Mutating an antibody against ribosomal protein bS6

Our target was the small ribosomal subunit protein bS6 from the Patescibacteria group.

Target sequence: MAKHGFYAKIKVTFMQYELVLVVKVGSDIAKASEAVKDLLEKTGYSIAVNEDWGKKKLAYPLKKQTEGHYLYFTIAGTVNPNLLHTKFKQDESILRMLVVRKEEEQNNNQIVK

Starting antibody Fv, numbered sequentially along each chain: VH: EVKLLESGPGLVQPSQTLSLTCTVSGFSLKNSPASWVRQPPGKGLEWIAAIYLLGFTLYNSALKSRLSINRDTSKSQVFLKMNSLQTEDTAIYFCTRRYDLSNTFYWGPGTMVTVSS VL: DIQMTQSPPSLSASLGDKVTITCQASQDVSKYVAWYQQKPGKAPRQLIRYASELELGTPSRFSGSGSGRDFSFSISNVASEDIASYYCLQHGSGKTFGAGTKLEIK

Predicted starting complex, target first:
Amino acid sequence: MAKHGFYAKIKVTFMQYELVLVVKVGSDIAKASEAVKDLLEKTGYSIAVNEDWGKKKLAYPLKKQTEGHYLYFTIAGTVNPNLLHTKFKQDESILRMLVVRKEEEQNNNQIVK
Amino acid sequence: EVKLLESGPGLVQPSQTLSLTCTVSGFSLKNSPASWVRQPPGKGLEWIAAIYLLGFTLYNSALKSRLSINRDTSKSQVFLKMNSLQTEDTAIYFCTRRYDLSNTFYWGPGTMVTVSS
Amino acid sequence: DIQMTQSPPSLSASLGDKVTITCQASQDVSKYVAWYQQKPGKAPRQLIRYASELELGTPSRFSGSGSGRDFSFSISNVASEDIASYYCLQHGSGKTFGAGTKLEIK
Repeated sequence: MAKHGFYAKIKVTFMQYELVLVVKVGSDIAKASEAVKDLLEKTGYSIAVNEDWGKKKLAYPLKKQTEGHYLYFTIAGTVNPNLLHTKFKQDESILRMLVVRKEEEQNNNQIVK
Repeated sequence: EVKLLESGPGLVQPSQTLSLTCTVSGFSLKNSPASWVRQPPGKGLEWIAAIYLLGFTLYNSALKSRLSINRDTSKSQVFLKMNSLQTEDTAIYFCTRRYDLSNTFYWGPGTMVTVSS
Repeated sequence: DIQMTQSPPSLSASLGDKVTITCQASQDVSKYVAWYQQKPGKAPRQLIRYASELELGTPSRFSGSGSGRDFSFSISNVASEDIASYYCLQHGSGKTFGAGTKLEIK
């Protein structure tokens, strides 16, 4: 979490996050990626980076899958990412969501669940 | 001020293992992905590997079997290992940091690695 | 893997010319293409993100366009400081640079 020192003025502060979504293999990945981008934007995030990491083996099975298709995003916004967990639970093609908050020039490694 | 500085052995022989270190300052490796890119003399840029905040790694598929990227966030260091060196691995190796808001990379000055018997 | 076929490999221009460099991806990469400038003896500098968005500090005479598989990068009103090699980078699936284009001034 970034600290702004001692000034007393009101600021709009954007928080940055790395987001990894694990999608069910066999899904239409392009469609899934666009749906995720749409949801992020509607939730109030801007997307700075989007990468397709392809298939990777899972450390343990999720929803009977042993592999997943990994999509990576860097996002920024003022919204609490806990809202993302709720929205993604409704999509059977999403096996897992991982998110970590980025700190401005600080040595923090926080995982937001 | 963001700084990245690569260090390596300079000259190595074919079949040996390359070990490179990138020392960073002005940002935390826990908050910013880091990457390696190389450039053979007189030739183009080749992306090699990246390591992300959660520890995920991504490799150039043509090189993946010979590569390992790691980091020590407490020492502000990123490491690259490349096995089974060949003369075509001769290149300047750059360490980079991504600035996520713009997807802009900050680059070190690079370190020359020559693979020759 | 996605390959980026960049052309031309070199070009020579007069001051004030408009030049265009192209990259073709082997697969659809949406708009996830960046353009880099590398002056001799220096580390590369990113000029354009997401095919067409200029990075902060990039002069407006630089431009980019494209989506999917076909991408263009142009310099209008070429100046002597534009002597450099230029590279496209796709970052839609993995990361792949084009082979580069060396720009020289006549």

All structures and effects on binding were computed, and none was measured.

We began with heavy R98→E in CDR-H3, and predicted binding was far weaker than for the starting design. The arginine had formed a salt bridge with target E51 and a hydrogen bond with target Y72. With glutamate, no reliable pose emerged, plausibly because an acid now faced an acid.

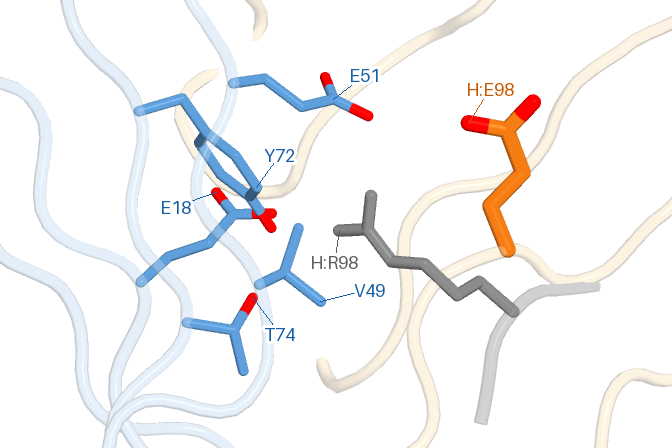
Heavy R98→E near target E51 and Y72, with the old side chain gray, the new one orange and target residues blue. The close-ups each come from a single predicted structure, whose polar contacts are dashed; the description keeps to bonds found in a majority of the models.

Under heavy Y52→G, in CDR-H2, predicted binding was much worse. The tyrosine had rested against target E51, W53 and Y72 and hydrogen-bonded to E51. Glycine offered neither ring nor hydroxyl, and the complex could not be placed with confidence.

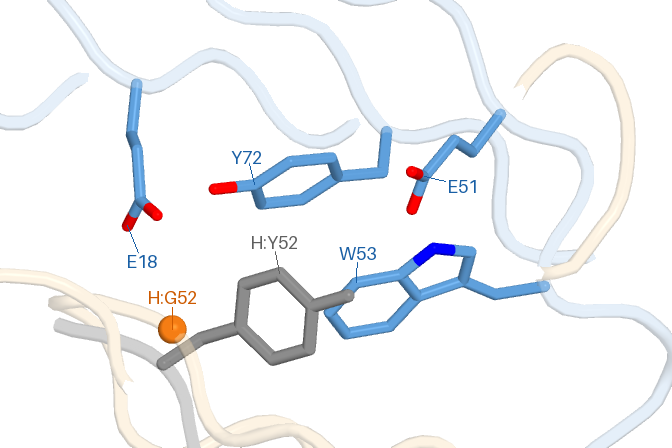
Heavy Y52→G near target E51, W53 and Y72.

The binder bearing heavy D100→G, in CDR-H3, was expected to stick about as well as the running best, still the starting design. Aspartate had touched target T74 and paired with target K102, whereas glycine only grazed target Q16 and K102. Light Y32 gained contact with target V49. The salt bridge seemed dispensable, but the mutation was not kept.

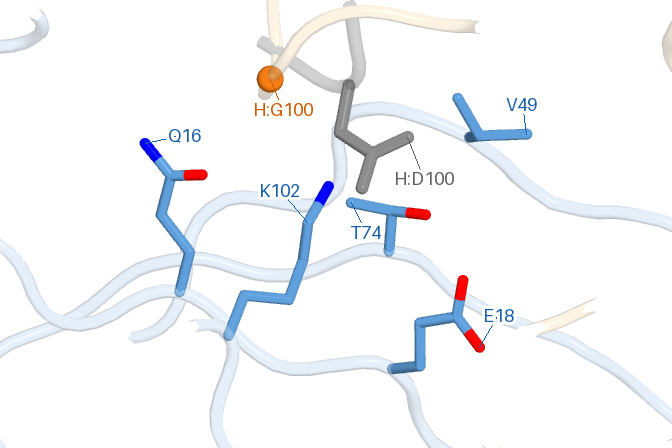
Heavy D100→G near target Q16, T74 and K102.

Next door came heavy L101→F, and its predicted binding was judged better. Leucine had reached only target Q16, while the ring also lay against target S46, A48, T74, I75 and A76, probably burying more surface. Heavy K30 also met target E103. This became the running best.

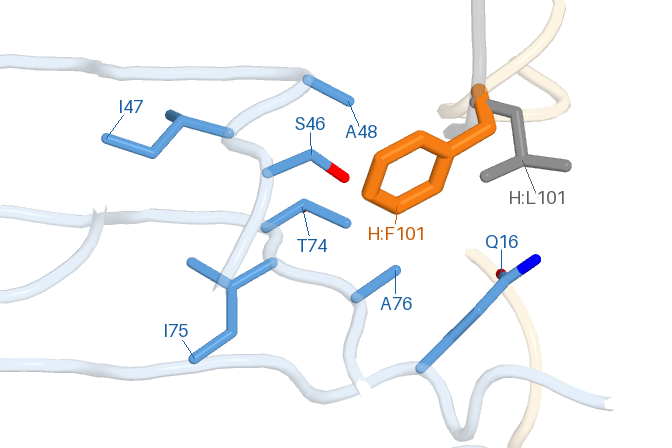
Heavy L101→F near target Q16, A48, T74 and A76.

Our model suggested that heavy D100→Y hindered recognition. Aspartate now touched target V49, hydrogen-bonded to T74 and paired with K102, but tyrosine merely leaned on K102. Heavy K30 and L54 lost contacts too. Since glycine had been tolerated, bulk was a likelier culprit than lost charge.

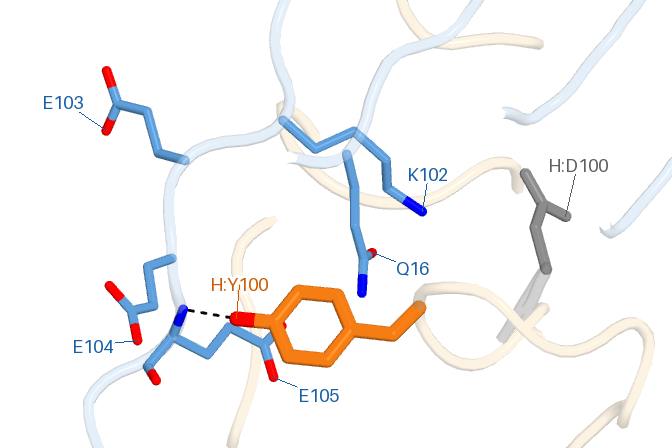
Heavy D100→Y near target Q16 and K102, with the old binder overlaid on the new pose.

For light G92→Y, in CDR-L3, the predicted advantage went to the variant. Glycine had only skimmed target N50, E51 and D52. Tyrosine settled against all three, with a backbone hydrogen bond to D52, so the ring apparently covered an underused stretch of strand. Heavy S28 and K30 also gained contacts with target E103. We carried this mutation forward.

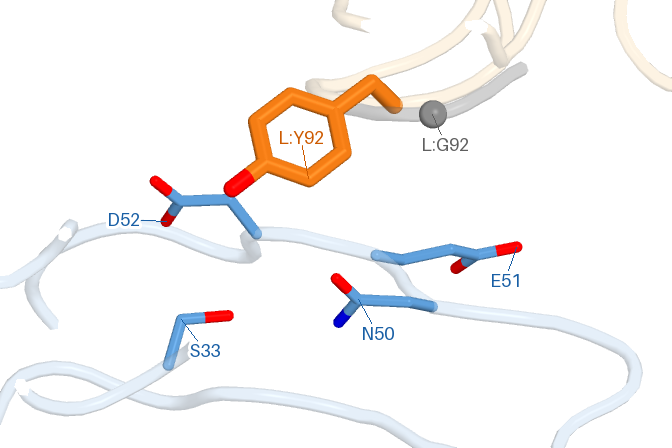
Light G92→Y near target N50, E51 and D52.

With heavy S28→V, in CDR-H1, computed binding was weaker than that of the running best. Serine had hydrogen-bonded to target E103, which valine's side chain cannot do, and valine found no lasting contact. The pose shifted, and heavy K30 and N31 lost their hydrogen bonds to that target loop.

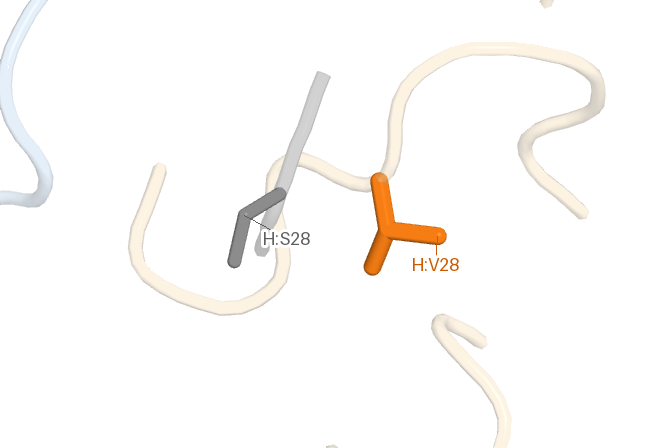
Heavy S28→V, with the old binder overlaid on the new pose and no target residue close enough to draw.

Under heavy N31→S and S102→N together with light Y50→M and Y92→F, predicted binding was better. Heavy S31 traded a hydrogen bond to the backbone of target E103 for one to target E105. Heavy position 102 had no stable contact either way. Light M50 gave up a hydrogen bond to the backbone of target A48, and heavy N103 picked one up. Light F92 preserved the tyrosine's contacts, suggesting the hydroxyl was unnecessary. No single mutation could take the credit, and all four entered the running best.

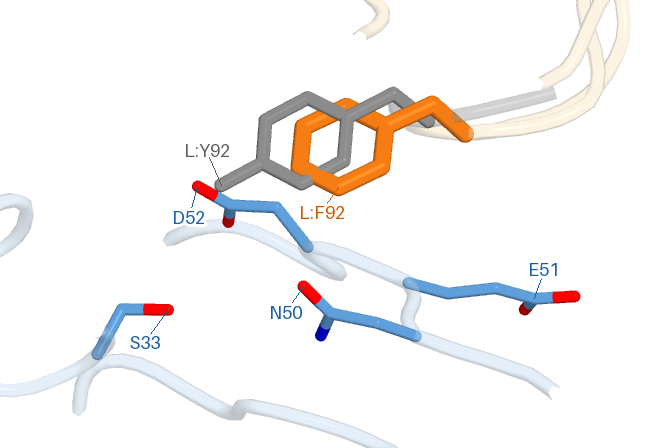
Light Y92→F near target N50, E51 and D52.

The binder bearing heavy L54→F, in CDR-H2, was expected to stick less well. Leucine had nestled among target E18, V20, L98 and V100. Phenylalanine kept a backbone hydrogen bond to E18 but lay only against V100. This largely hydrophobic patch seemed to fit a branched side chain better than a flat ring.

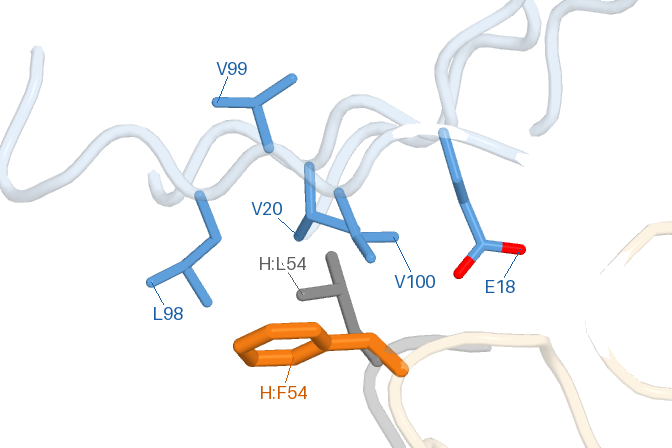
Heavy L54→F near target E18, V20, L98 and V100.

Then came light S93→R, whose predicted binding was judged about equivalent. A hydrogen bond to the backbone of target D52 gave way to a salt bridge with its side chain, perhaps an even trade. Serine stayed.

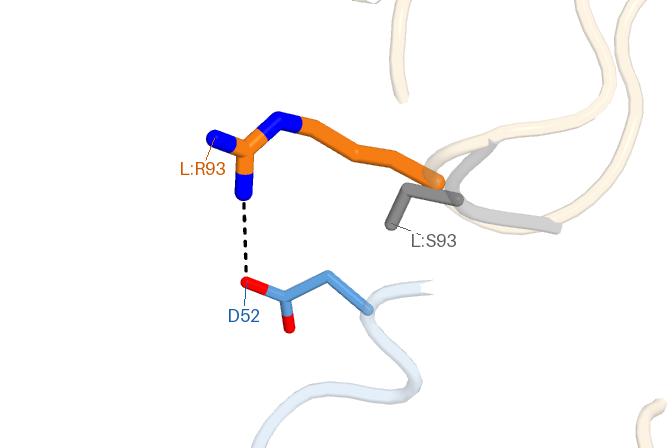
Light S93→R near target D52.

Our model suggested that heavy Y52→H severely hindered recognition. Histidine still touched target W53 and Y72 but lost target E18 and E51, including the hydrogen bond, and heavy S28, S31 and L54 lost contacts as well. Together with the glycine result, this suggested that tyrosine's reach and hydroxyl mattered.

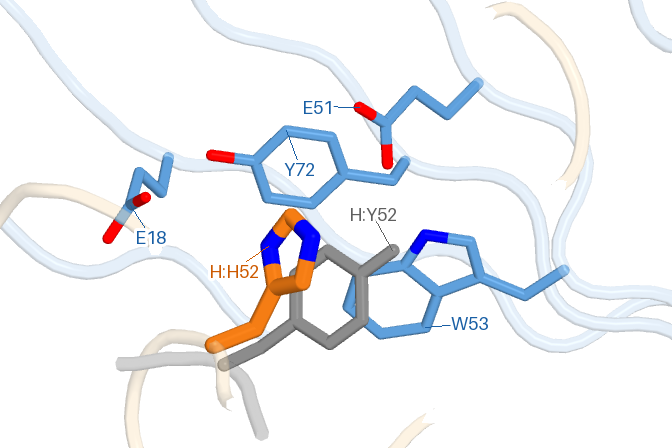
Heavy Y52→H near target E18, E51, W53 and Y72.

For heavy L53→P, L58→Q and Y99→V with light G94→L, the predicted advantage went to the running best. Proline, lacking a backbone NH, still touched target E18 but lost the hydrogen bond to it, along with contacts to target V100 and K102. Heavy Q58 stayed against target W53, and the other two positions had little contact before or after. Heavy S28, K30 and Y52 also lost contacts.

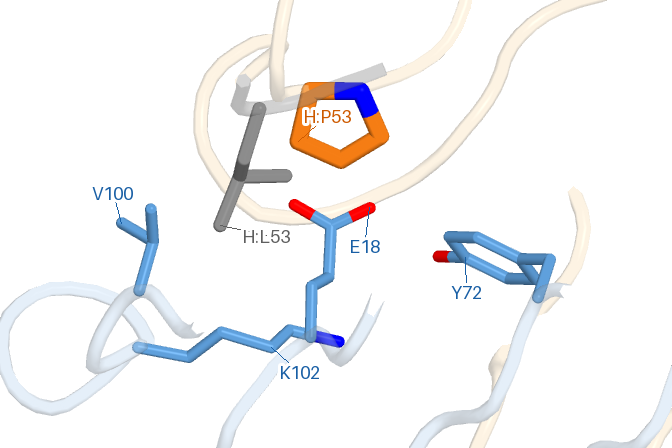
Heavy L53→P near target E18, V100 and K102.

With heavy L53→P alone, computed binding was on par with the running best, and leucine stayed. The same contacts disappeared, so they did not explain the previous decline. That presumably came from the other mutations or from the combination.

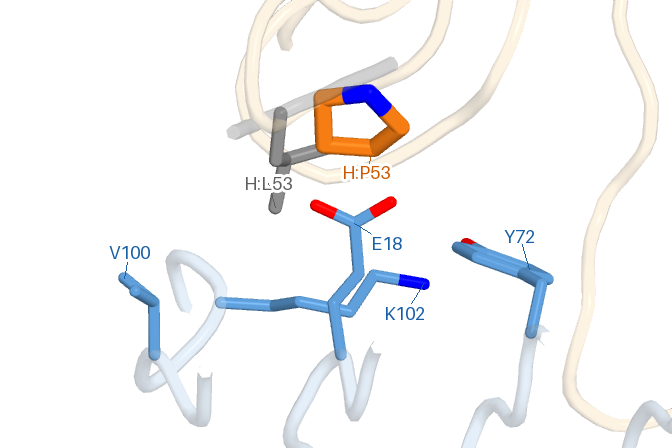
Heavy L53→P on its own, near target E18, V100 and K102.

Under heavy G26→E, F56→W and D100→N with light Y32→K, predicted binding was far worse, and no trustworthy pose remained. Heavy G26 had made no stable contact, but heavy F56 had sat among target V20, W53, Y70 and L98, heavy D100 had paired with target K102, and light Y32 had covered target V49 and N50. Tryptophan may have crowded its site, though no mutation was isolated.

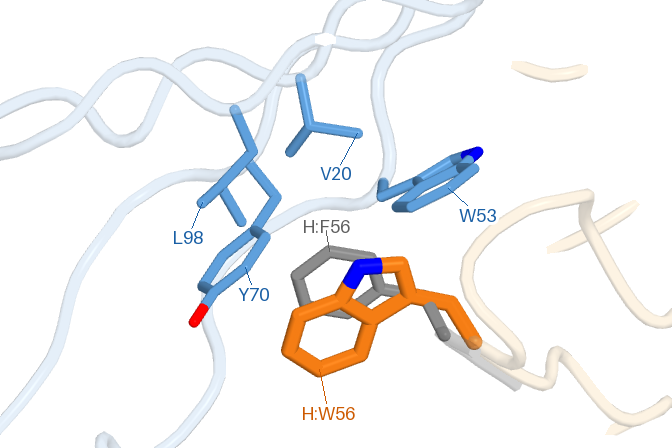
Heavy F56→W near target V20, W53, Y70 and L98.

The binder bearing heavy S28→K, L58→F and R97→K with light Y32→H was expected to stick less well. Heavy F58 added target K56 to its contact with W53. However, heavy K28 lost the hydrogen bond to target E103, heavy K97 lost the salt bridge to target E105, and light H32 lost target V49 and the hydrogen bond to N50. Keeping a positive charge at heavy 97 had not preserved its pairing, though blame could not be assigned.

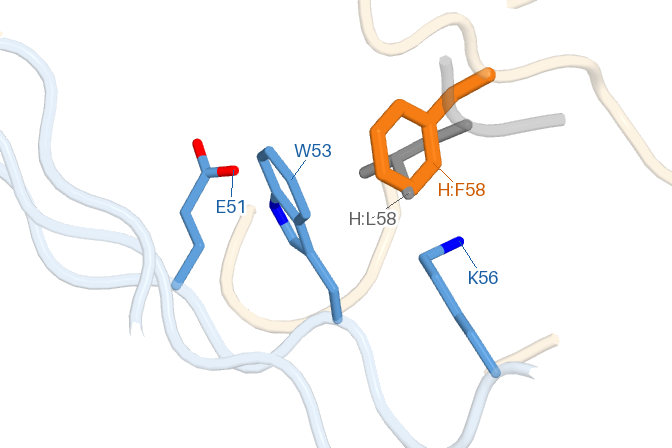
Heavy L58→F near target W53 and K56.

The next step combined heavy F56→I, D100→L and F101→L with light Y32→S, and predicted binding was judged much worse. Heavy I56 no longer reached target Y70 or L98, heavy L100 lost the aspartate's polar contacts, and light S32 only brushed target N50. Both new leucines made backbone hydrogen bonds to target Q16, which heavy F101 had by now only grazed. Shrinking several rings at once may have left too little surface in contact.

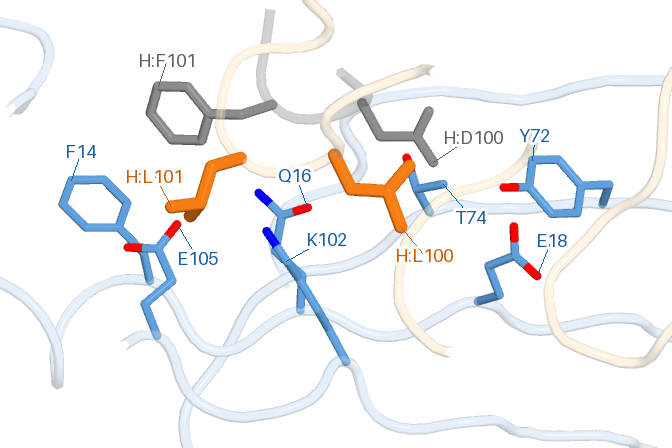
Heavy D100→L and F101→L near target Q16, T74 and K102.

Our model suggested that heavy G26→M and L58→I with light Y32→D and F92→Y greatly hindered recognition. Heavy M26 just reached target E105, and heavy I58 stayed on target W53. Light D32 scarcely met target N50, and light Y92 kept only its backbone bond to target D52. Since tyrosine had worked at light 92 before, suspicion fell on replacing light Y32 with an acid near an acidic strand, though this remained unproven.

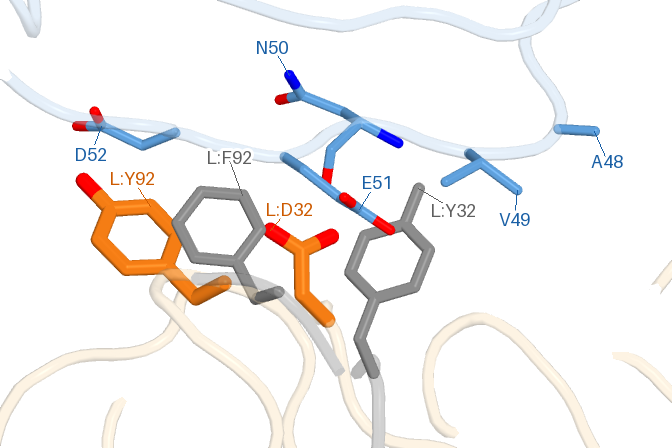
Light F92→Y and Y32→D near target V49, N50, E51 and D52.

For the reversion heavy S31→N, the prediction was roughly a tie, and serine stayed. Asparagine kept the backbone bond to target K102 and swapped the hydrogen bond to target E105 for one to the backbone of E103. The earlier combined gain therefore probably owed little to this position.

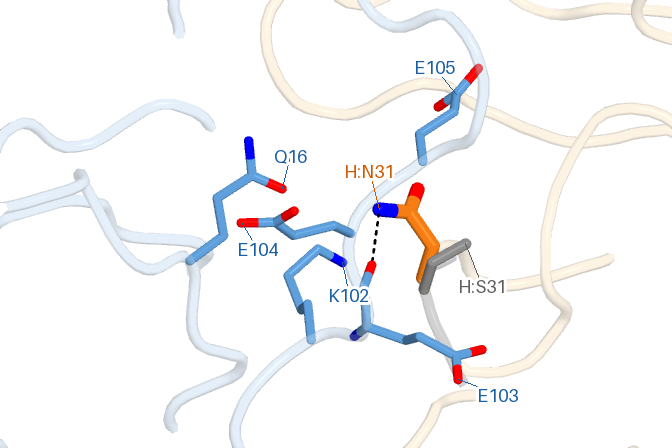
Heavy S31→N near target K102, E103 and E105.

The best design overall carried heavy N31→S, L101→F and S102→N with light Y50→M and G92→F. It had a confidently modelled interface and was predicted to bind far better than the starting design.

Final sequence: VH: EVKLLESGPGLVQPSQTLSLTCTVSGFSLKSSPASWVRQPPGKGLEWIAAIYLLGFTLYNSALKSRLSINRDTSKSQVFLKMNSLQTEDTAIYFCTRRYDFNNTFYWGPGTMVTVSS VL: DIQMTQSPPSLSASLGDKVTITCQASQDVSKYVAWYQQKPGKAPRQLIRMASELELGTPSRFSGSGSGRDFSFSISNVASEDIASYYCLQHFSGKTFGAGTKLEIK

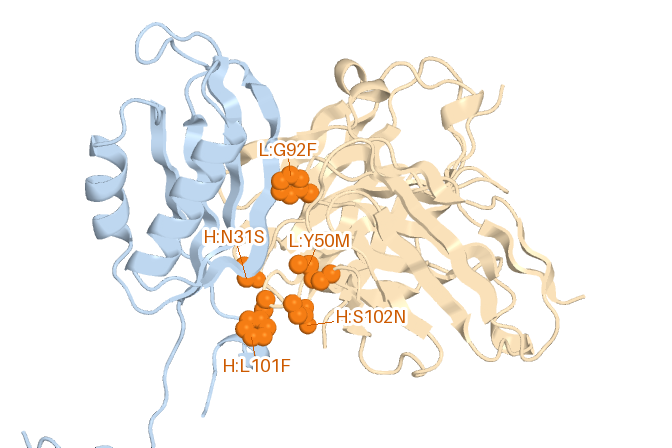
The final complex, with the target pale blue, the binder pale orange and side chains that differ from the start as orange spheres.

So what did this target want? The predictions most clearly favored arginine at heavy 98 and tyrosine at heavy 52, both engaging target E51. They favored leucine at heavy 54 on the hydrophobic patch around target V20, L98 and V100, an aromatic ring at light 92 along target N50 to D52, and serine over valine at heavy 28 beside target E103. Phenylalanine beat leucine at heavy 101, although its broad contact did not persist. Heavy F56, heavy R97 and light Y32 looked worth keeping, but were changed only in combinations. Heavy 31, heavy 53 and light 93 tolerated the substitutions tried alone.

The predictions argued against an acid facing target E51, a smaller side chain at heavy 52, and bulky rings at heavy 54 or 100. Adding or removing a salt bridge did not always matter, and the single mutations that improved predicted binding both put a ring where the binder had made little contact.